# Fitting a nanobody to HesB

How can a protein grip a surface where oily and aromatic side chains lie among charged ones? It must cover the former without stranding the latter away from water or a partner. Our target is the Fe-S cluster assembly protein HesB from Paenibacillus, and our binder is a nanobody.

Target: MKLEVTERAVACLQGEWGFEPGEFIRVYARYAGGGAEPYVLGIQKERPRGDGRQESTVAGGMTFFIEEGDMWFVQDKKVTIDATGPDIQFVLE

Starting nanobody: QVQLVESGGGSVQAGGSLRLSCAASGYTDSIGAIAWFRQAPGKGDERVAVIISKTGSTNYADSVKGRFTISQDNAKNTVYLQMNSLKPEDTALYYCASRSGVIVEPEYDNWGQGTQVTVSS

A model of the two together, with the target as the first chain:
């Protein structure tokens, strides 16, 4: 499993949504309902608990991380956090 | 829970202007962004404008850039859509929607009932 964050996503979070360097951003699986897939990825500002395995990356001075409890959804895939305008998008491959 | 109520729709001749209002009530602190959507007969929904409450950042569909302006009045918990240089193609049901927080995916959580805009030649 690899976690990547594009420059577009950094610009979206910092420029549109007002995120700042030094913040921690959790990537997690959430129930969305409807559509072809009942679960999707989300992000939120949250400091890591520090008591489990995680994957992380730094972009724009912000730490993005996914904890072991959410890795079931992504398995061995690469997760890329991208954006279009004010909208964050996840690419799994 | 958040409730959204639109007003300001109506009929206008091409080249005219209208201003729509989207009044928010309830747990308005949960609102991260408000957007205006429109649905024309026989077409899918189109998001025409969005404003992010905390930063005031705005984004527009190409079809309305330069003609429509989204704005907010935080004291009144109201978002406006100023529509100038209206065309018959702008005829649609216009409705606002809100999304919570800085996050994200995928859909707007609350939807208004909509207000009809009709632009005649």
């Amino acid at each position: 499993m690899k976690l990547e964050v594009t420059e577009r996503a950094v610009a979206c979070l910092q420029g549109e949504w007002g995120f700042e360097p030094g913040e921690f951003i959790r990537v997690y699986a959430r129930y969305a309902g409807g559509g072809a897939e009942p679960y999707v990825l989300g992000i939120q500002k949250e400091r890591p608990r520090g008591d489990g395995r995680q994957e992380s990356t730094v972009a724009g001075g912000m730490t993005f991380f996914i904890e072991e409890g959410d890795m079931w959804f992504v398995q061995d895939k690469k997760v890329t956090i991208d954006a279009t305008g004010p909208d964050i998008q996840f690419v799994l491959e | 829970q958040v409730q959204l109520v639109e007003s300001g729709g109506g009929s206008v001749q091409a080249g005219g202007s209208l201003r729509l209002s989207c009044a928010a009530s309830g747990y308005t602190d949960s609102i991260g962004a408000i957007a205006w959507f429109r649905q024309a007969p026989g077409k899918g929904d189109e998001r025409v404008a969005v404003i992010i409450s905390k930063t005031g950042s705005t984004n527009y569909a190409d079809s309305v850039k330069g003609r429509f302006t989204i704005s907010q009045d935080n004291a009144k918990n109201t978002v406006y859509l100023q529509m100038n240089s209206l065309k018959p193609e702008d005829t649609a049901l216009y409705y606002c929607a809100s999304r919570s927080g800085v996050i994200v995916e995928p859909e707007y959580d609350n939807w208004g009932q909509g207000t009809q805009v009709t632009v005649s030649s």

All structures and outcomes here are computed predictions, which real binding may not follow. Numbering is sequential along each chain, not an antibody scheme. Each variant mutates the template, the leading nanobody at that point, and is compared with it.

## Thr55Ser

Q: Would Thr55Ser, in CDR2, tighten or loosen the predicted grip?

A: Loosen it greatly. Thr55 hydrogen-bonds to the backbone of target Glu16 and rests against target Trp17. Serine keeps the hydroxyl, yet the variant cannot be placed reliably, suggesting that the methyl matters.

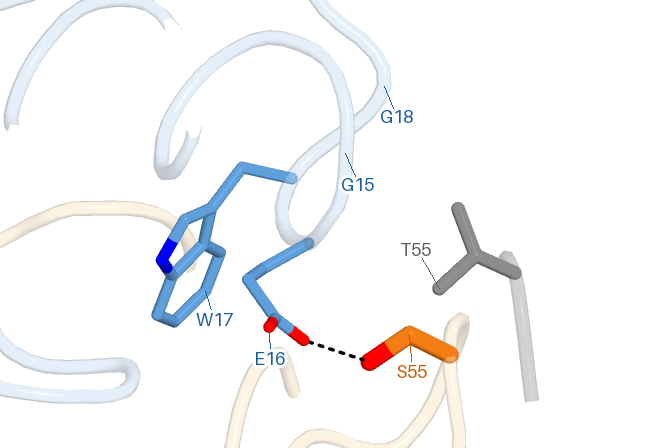
Thr55Ser near target Glu16 and Trp17, with the old side chain gray, the new orange and target residues blue. The close-ups each come from a single predicted structure, whose polar contacts are dashed; the discussion ignores those that don't recur across predictions.

## Ile103Val

Q: Is Ile103Val, in CDR3, expected to harm or help the complex?

A: Neither; it is roughly neutral. Ile103 lies against target Ile43 and Gln44, whereas valine only grazes target Ile88. Those contacts seem dispensable, and the template stays.

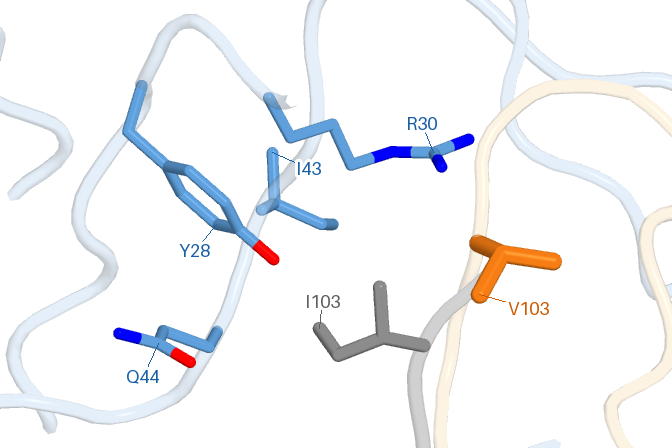
Ile103Val with target Tyr28, Arg30, Ile43 and Gln44.

## Thr55Lys

Q: In the model, does the Thr55Lys variant hold on as well as the template?

A: No, far less well, and no dependable binding arrangement emerges. Lysine could in principle pair with target Glu16, but it probably cannot reproduce threonine's compact fit against the backbone.

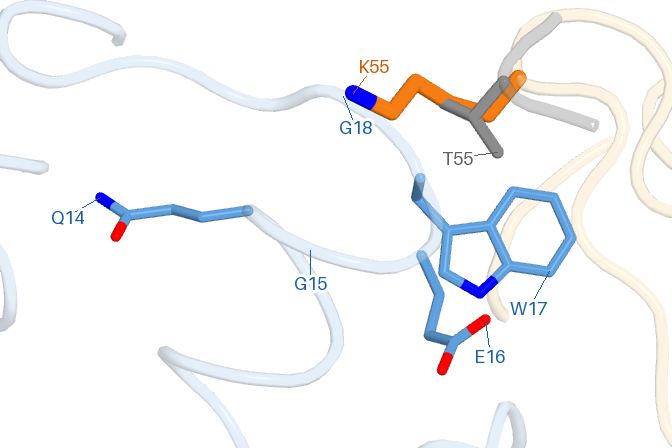
Thr55Lys beside target residues Gln14 through Gly18.

## Val50Arg and Glu105Asn

Q: Do Val50Arg and Glu105Asn improve predicted recognition?

A: No, it worsens sharply, and the placement becomes uncertain. In CDR2, a bulky cation replaces a valine that skims target Pro86. In CDR3, Glu105 loses its negative charge beside target Arg30. Either could be responsible.

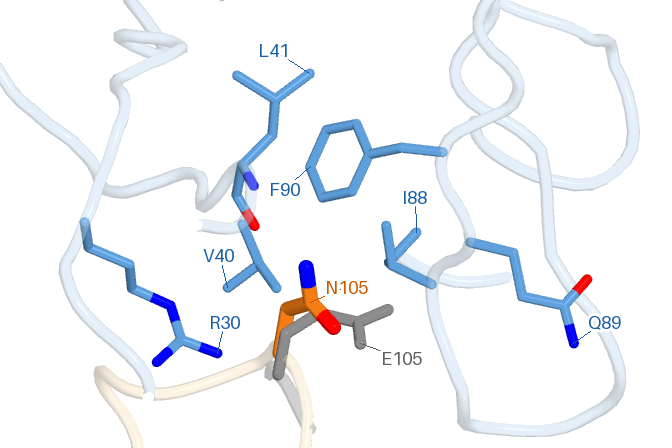
Glu105Asn, overlaid on the template's pose, near target Arg30, Val40 and Phe90.

## Gly32Tyr

Q: Would Gly32Tyr, in CDR1, strengthen or weaken the modelled hold?

A: Weaken it. Gly32 just brushes target Trp17, and with tyrosine the model finds no convincing fit. The ring may lack room, or the loop may need glycine's flexibility.

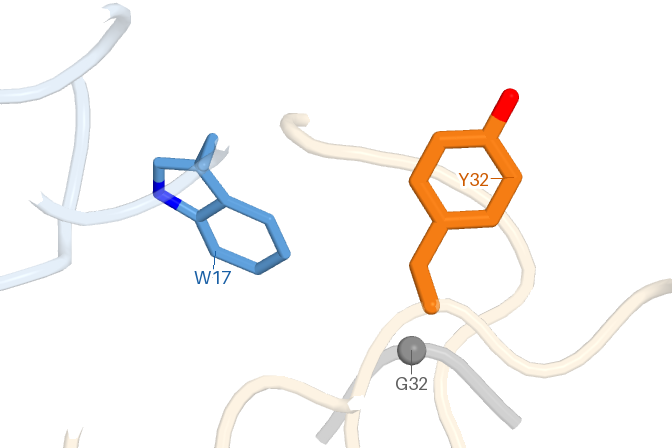
Gly32Tyr beside target Trp17.

## Thr55Val

Q: Is Thr55Val predicted to be harmful or helpful?

A: Very harmful, leaving the docking in doubt. Valine has threonine's shape but no hydroxyl to offer the backbone of target Glu16. Together with serine and lysine, this suggests that the position needs both branch and hydroxyl.

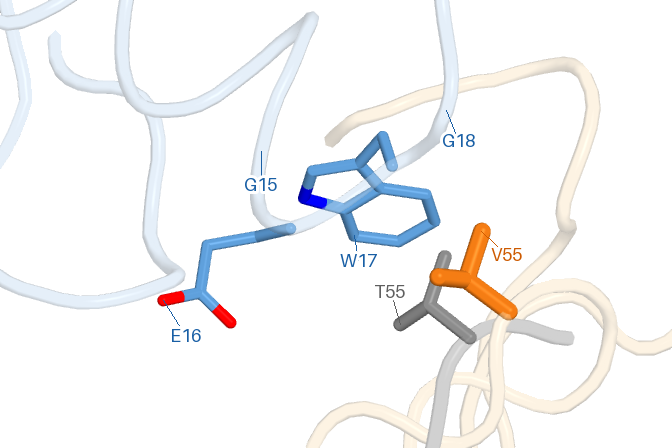
Thr55Val near target Glu16 and Trp17.

## Val104Ile

Q: With Val104Ile in CDR3, is the nanobody expected to hold on as well as before?

A: Yes, and even better. Val104 hardly reaches target Ile43, Ile88 and Phe90. Isoleucine nestles among target Trp17, Phe19, Ile43 and Ile88, and its backbone hydrogen-bonds to that of Ile43. Binder Val102 gives up Trp17 and Phe19, so the longer side chain apparently takes over this hydrophobic pocket. This variant becomes the template.

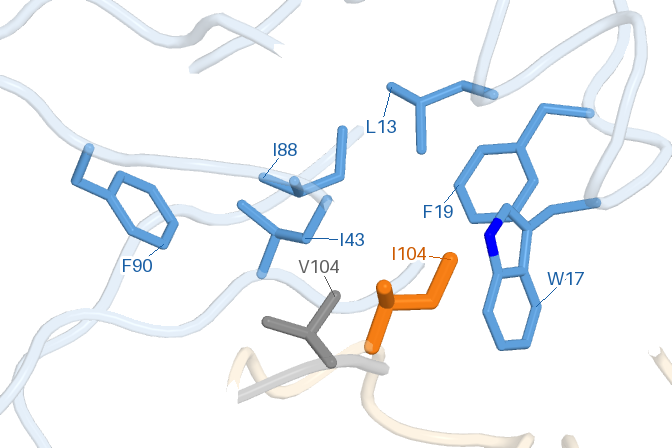
Val104Ile among target Leu13, Trp17, Phe19, Ile43, Ile88 and Phe90.

## Ser57Pro and Glu105Asp

Q: Do Ser57Pro and Glu105Asp confer better recognition in the model?

A: No, much worse, with no trustworthy complex. Proline removes the CDR2 hydroxyl suited to bonding with target Glu16, while aspartate shortens the side chain that forms a salt bridge with target Arg30. We cannot separate their effects.

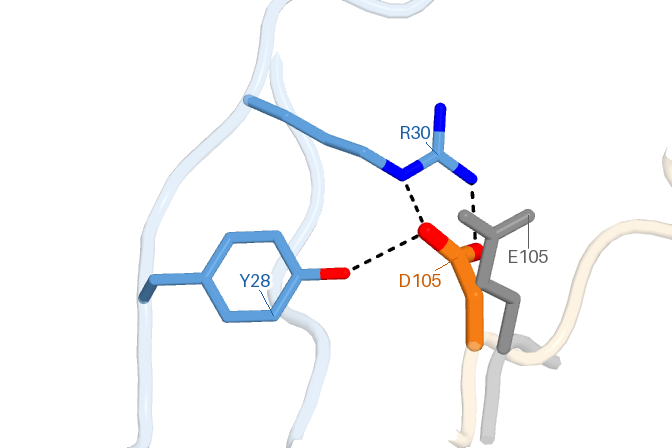
Glu105Asp near target Tyr28 and Arg30.

## Ile52Phe

Q: Would Ile52Phe, in CDR2, tighten or loosen the computed grip?

A: Tighten it. Phenylalanine keeps isoleucine's contacts with target Glu16 and Trp17 and also reaches target Pro86, plausibly because a broad ring spans them better. Binder Lys54 gains a hydrogen bond to the backbone of target Gly18 and a salt bridge with target Glu20. Although binder Thr55 leaves Trp17 and binder Arg99 loses its bridge to target Asp87, this is the new template.

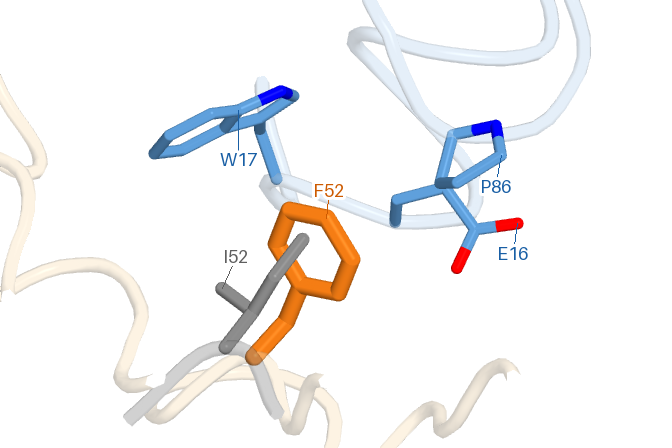
Ile52Phe with target Glu16, Trp17 and Pro86.

## Phe52Tyr and Arg99Leu

Q: Are Phe52Tyr and Arg99Leu expected to help or harm the complex?

A: They harm it badly. Tyrosine trades close packing with target Pro86 for a hydrogen bond to its backbone, while leucine in CDR3 still meets target Trp17. The nanobody shifts, and binder Ile104 loses Trp17. That may be the cost, though neither mutation can be singled out.

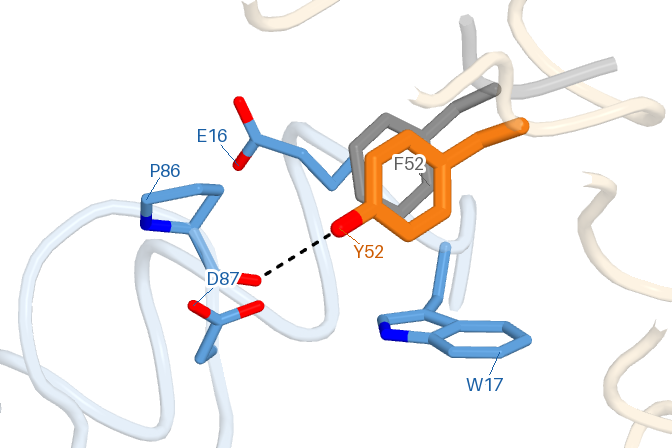
Phe52Tyr with target Glu16, Trp17, Pro86 and Asp87.

## Ser100Asp and Val102Asp

Q: Does the variant with Ser100Asp and Val102Asp, both in CDR3, keep its predicted hold?

A: Yes, and improves on it. Asp102 retains valine's backbone hydrogen bond with target Lys45, and adds side-chain contact and a salt bridge there. Asp100, like serine, only skims target Trp17. Charge pairing is a plausible explanation, but neither mutation is tested alone. Both enter the template.

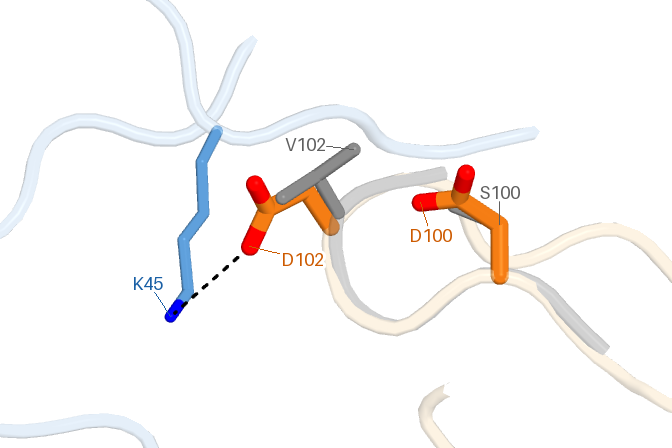
Val102Asp and Ser100Asp with target Lys45.

## Ile103Ala

Q: Does Ile103Ala improve modelled recognition?

A: No; recognition is essentially unaffected. Alanine touches target Gln44 as isoleucine does, again suggesting that bulk matters little here. The template keeps isoleucine.

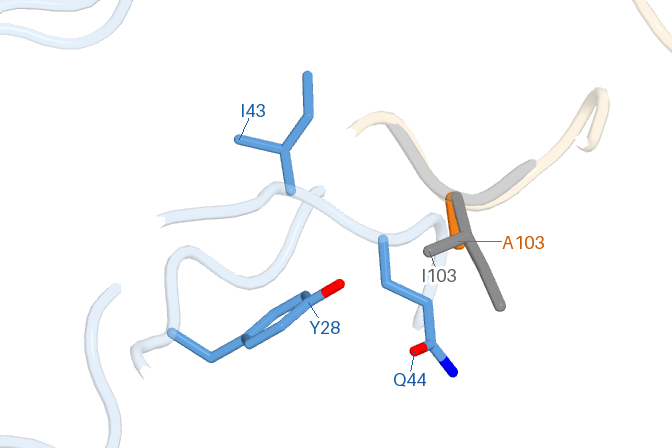
Ile103Ala near target Tyr28, Ile43 and Gln44.

## Gly101Glu

Q: Would Gly101Glu, in CDR3, firm up or slacken the predicted grip?

A: Slacken it considerably. Gly101 lightly touches target Trp17, Phe19 and Lys45; glutamate grazes only Phe19 and makes no bridge to Lys45. Binder Ile104 gains contacts, but binder Glu105 loses its hydrogen bond to target Tyr28. Perhaps the loop needs glycine to keep its shape.

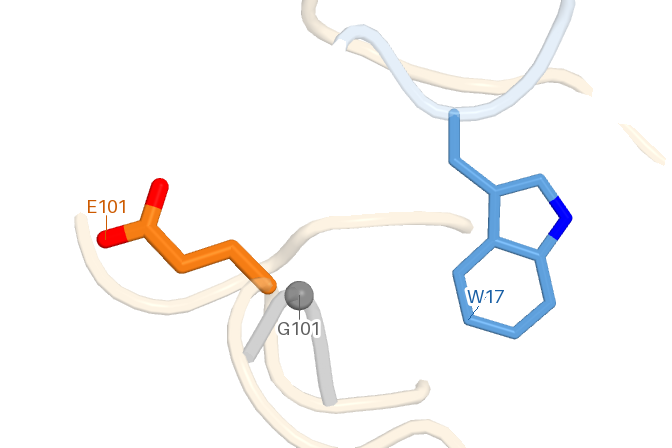
Gly101Glu beside target Trp17.

## Ile104Val

Q: Is the reversion Ile104Val harmful or helpful to the modelled complex?

A: Strongly harmful. Valine keeps the pocket contacts and even adds target Leu13, so its own contacts do not explain this. However, binder Glu105 stops resting against target Tyr28 and Val40, and binder Pro106 leaves target Phe90. Isoleucine's length may seat the whole loop.

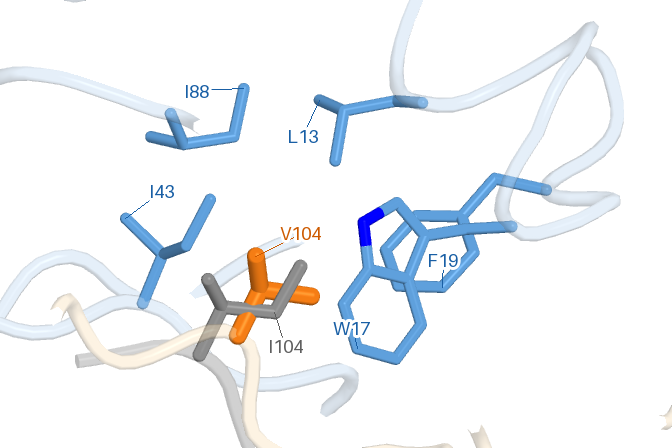
Ile104Val among target Leu13, Trp17, Phe19, Ile43 and Ile88.

## Phe52Tyr and Thr55Ser

Q: Is a variant with Phe52Tyr and Thr55Ser expected to hold on equally well?

A: No, far less well, and its position is unresolved. Both mutations alter side chains lying against target Glu16. Thr55Ser is damaging alone in the starting design, so it could suffice here; tyrosine's share remains unknown.

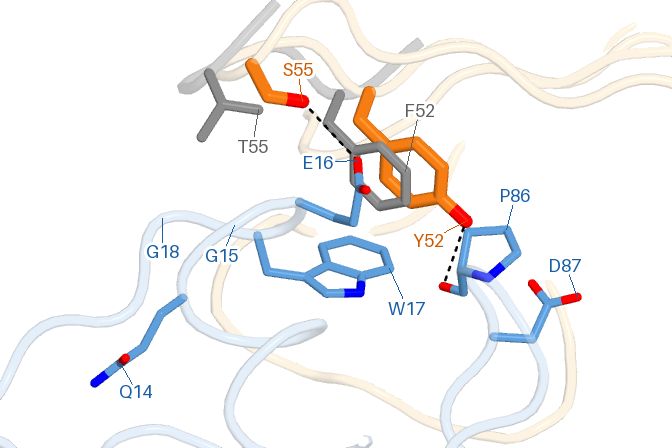
Phe52Tyr and Thr55Ser near target Glu16, Trp17 and Pro86.

## Ile104Thr and Pro106Ala

Q: Do Ile104Thr and Pro106Ala enhance computed recognition?

A: No, it deteriorates markedly. Threonine leaves the hydrophobic pocket for target Arg30, and alanine lacks proline's contact with target Phe90. The pose moves: binder Ile103 takes over target Trp17 and Phe19, and binder Asp102 loses its backbone bond to target Lys45. A polar group probably suits the pocket poorly, though the proline change may contribute too.

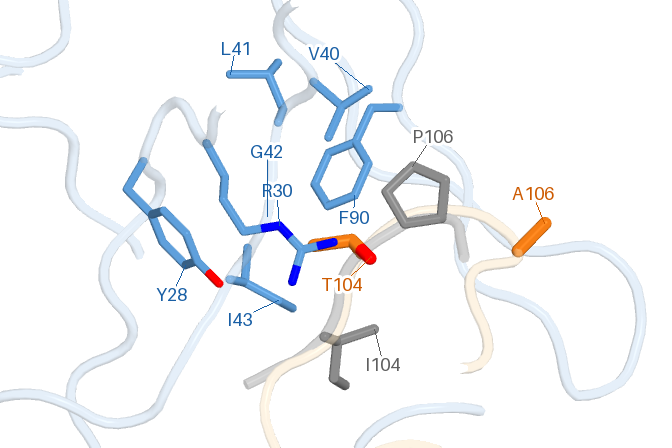
Ile104Thr and Pro106Ala near target Arg30, Ile43 and Phe90.

## Arg99Asn and Pro106Leu

Q: Would Arg99Asn and Pro106Leu tighten or loosen the expected grip?

A: Loosen it greatly. Asparagine still meets target Trp17, but leucine misses target Phe90, and binder Glu105 slips from target Tyr28 and Val40. Proline's rigidity may organize this stretch, although the loss of arginine could also matter.

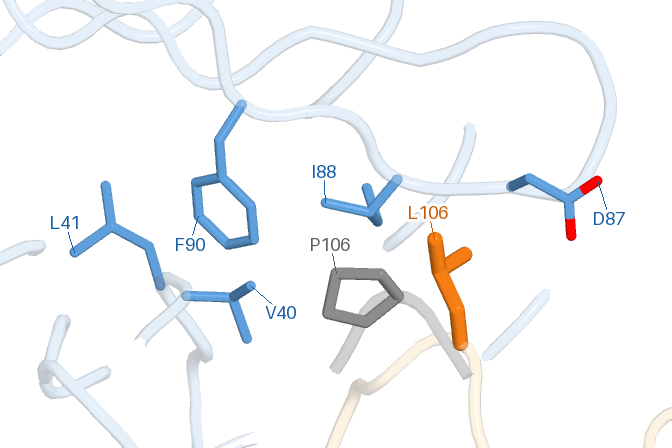
Pro106Leu near target Val40, Ile88 and Phe90.

## What this target wants

The best design carries Ile52Phe, Ser100Asp, Val102Asp and Val104Ile. It is predicted to bind far better than the start, with a confidently modelled interface.

Final nanobody: QVQLVESGGGSVQAGGSLRLSCAASGYTDSIGAIAWFRQAPGKGDERVAVIFSKTGSTNYADSVKGRFTISQDNAKNTVYLQMNSLKPEDTALYYCASRDGDIIEPEYDNWGQGTQVTVSS

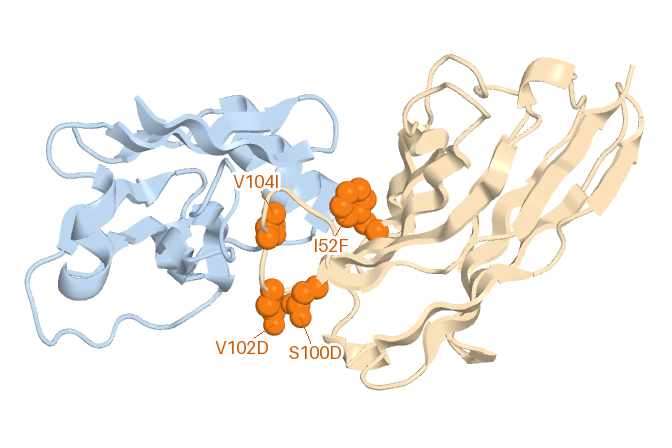
The final complex, with the target pale blue, the binder pale orange and side chains differing from the start as orange spheres.

The predictions favor two nonpolar anchors on the binder: isoleucine at 104, among target Trp17, Phe19, Ile43 and Ile88, and phenylalanine at 52, across target Glu16, Trp17 and Pro86. They also favor threonine at binder position 55, bonded to the backbone of target Glu16.

Around these, the preferred model pairs charges: binder Asp102 with target Lys45, binder Glu105 with target Arg30, binder Lys54 with target Glu20, and framework Arg47 with target Asp87. Binder Ser57, Arg99 and Pro106 seem worth keeping, though they are changed only in double mutants, while position 103 tolerates smaller nonpolar side chains.

The predictions argue against replacing binder Thr55, shortening Ile104, or putting large side chains in place of Gly32 and Gly101.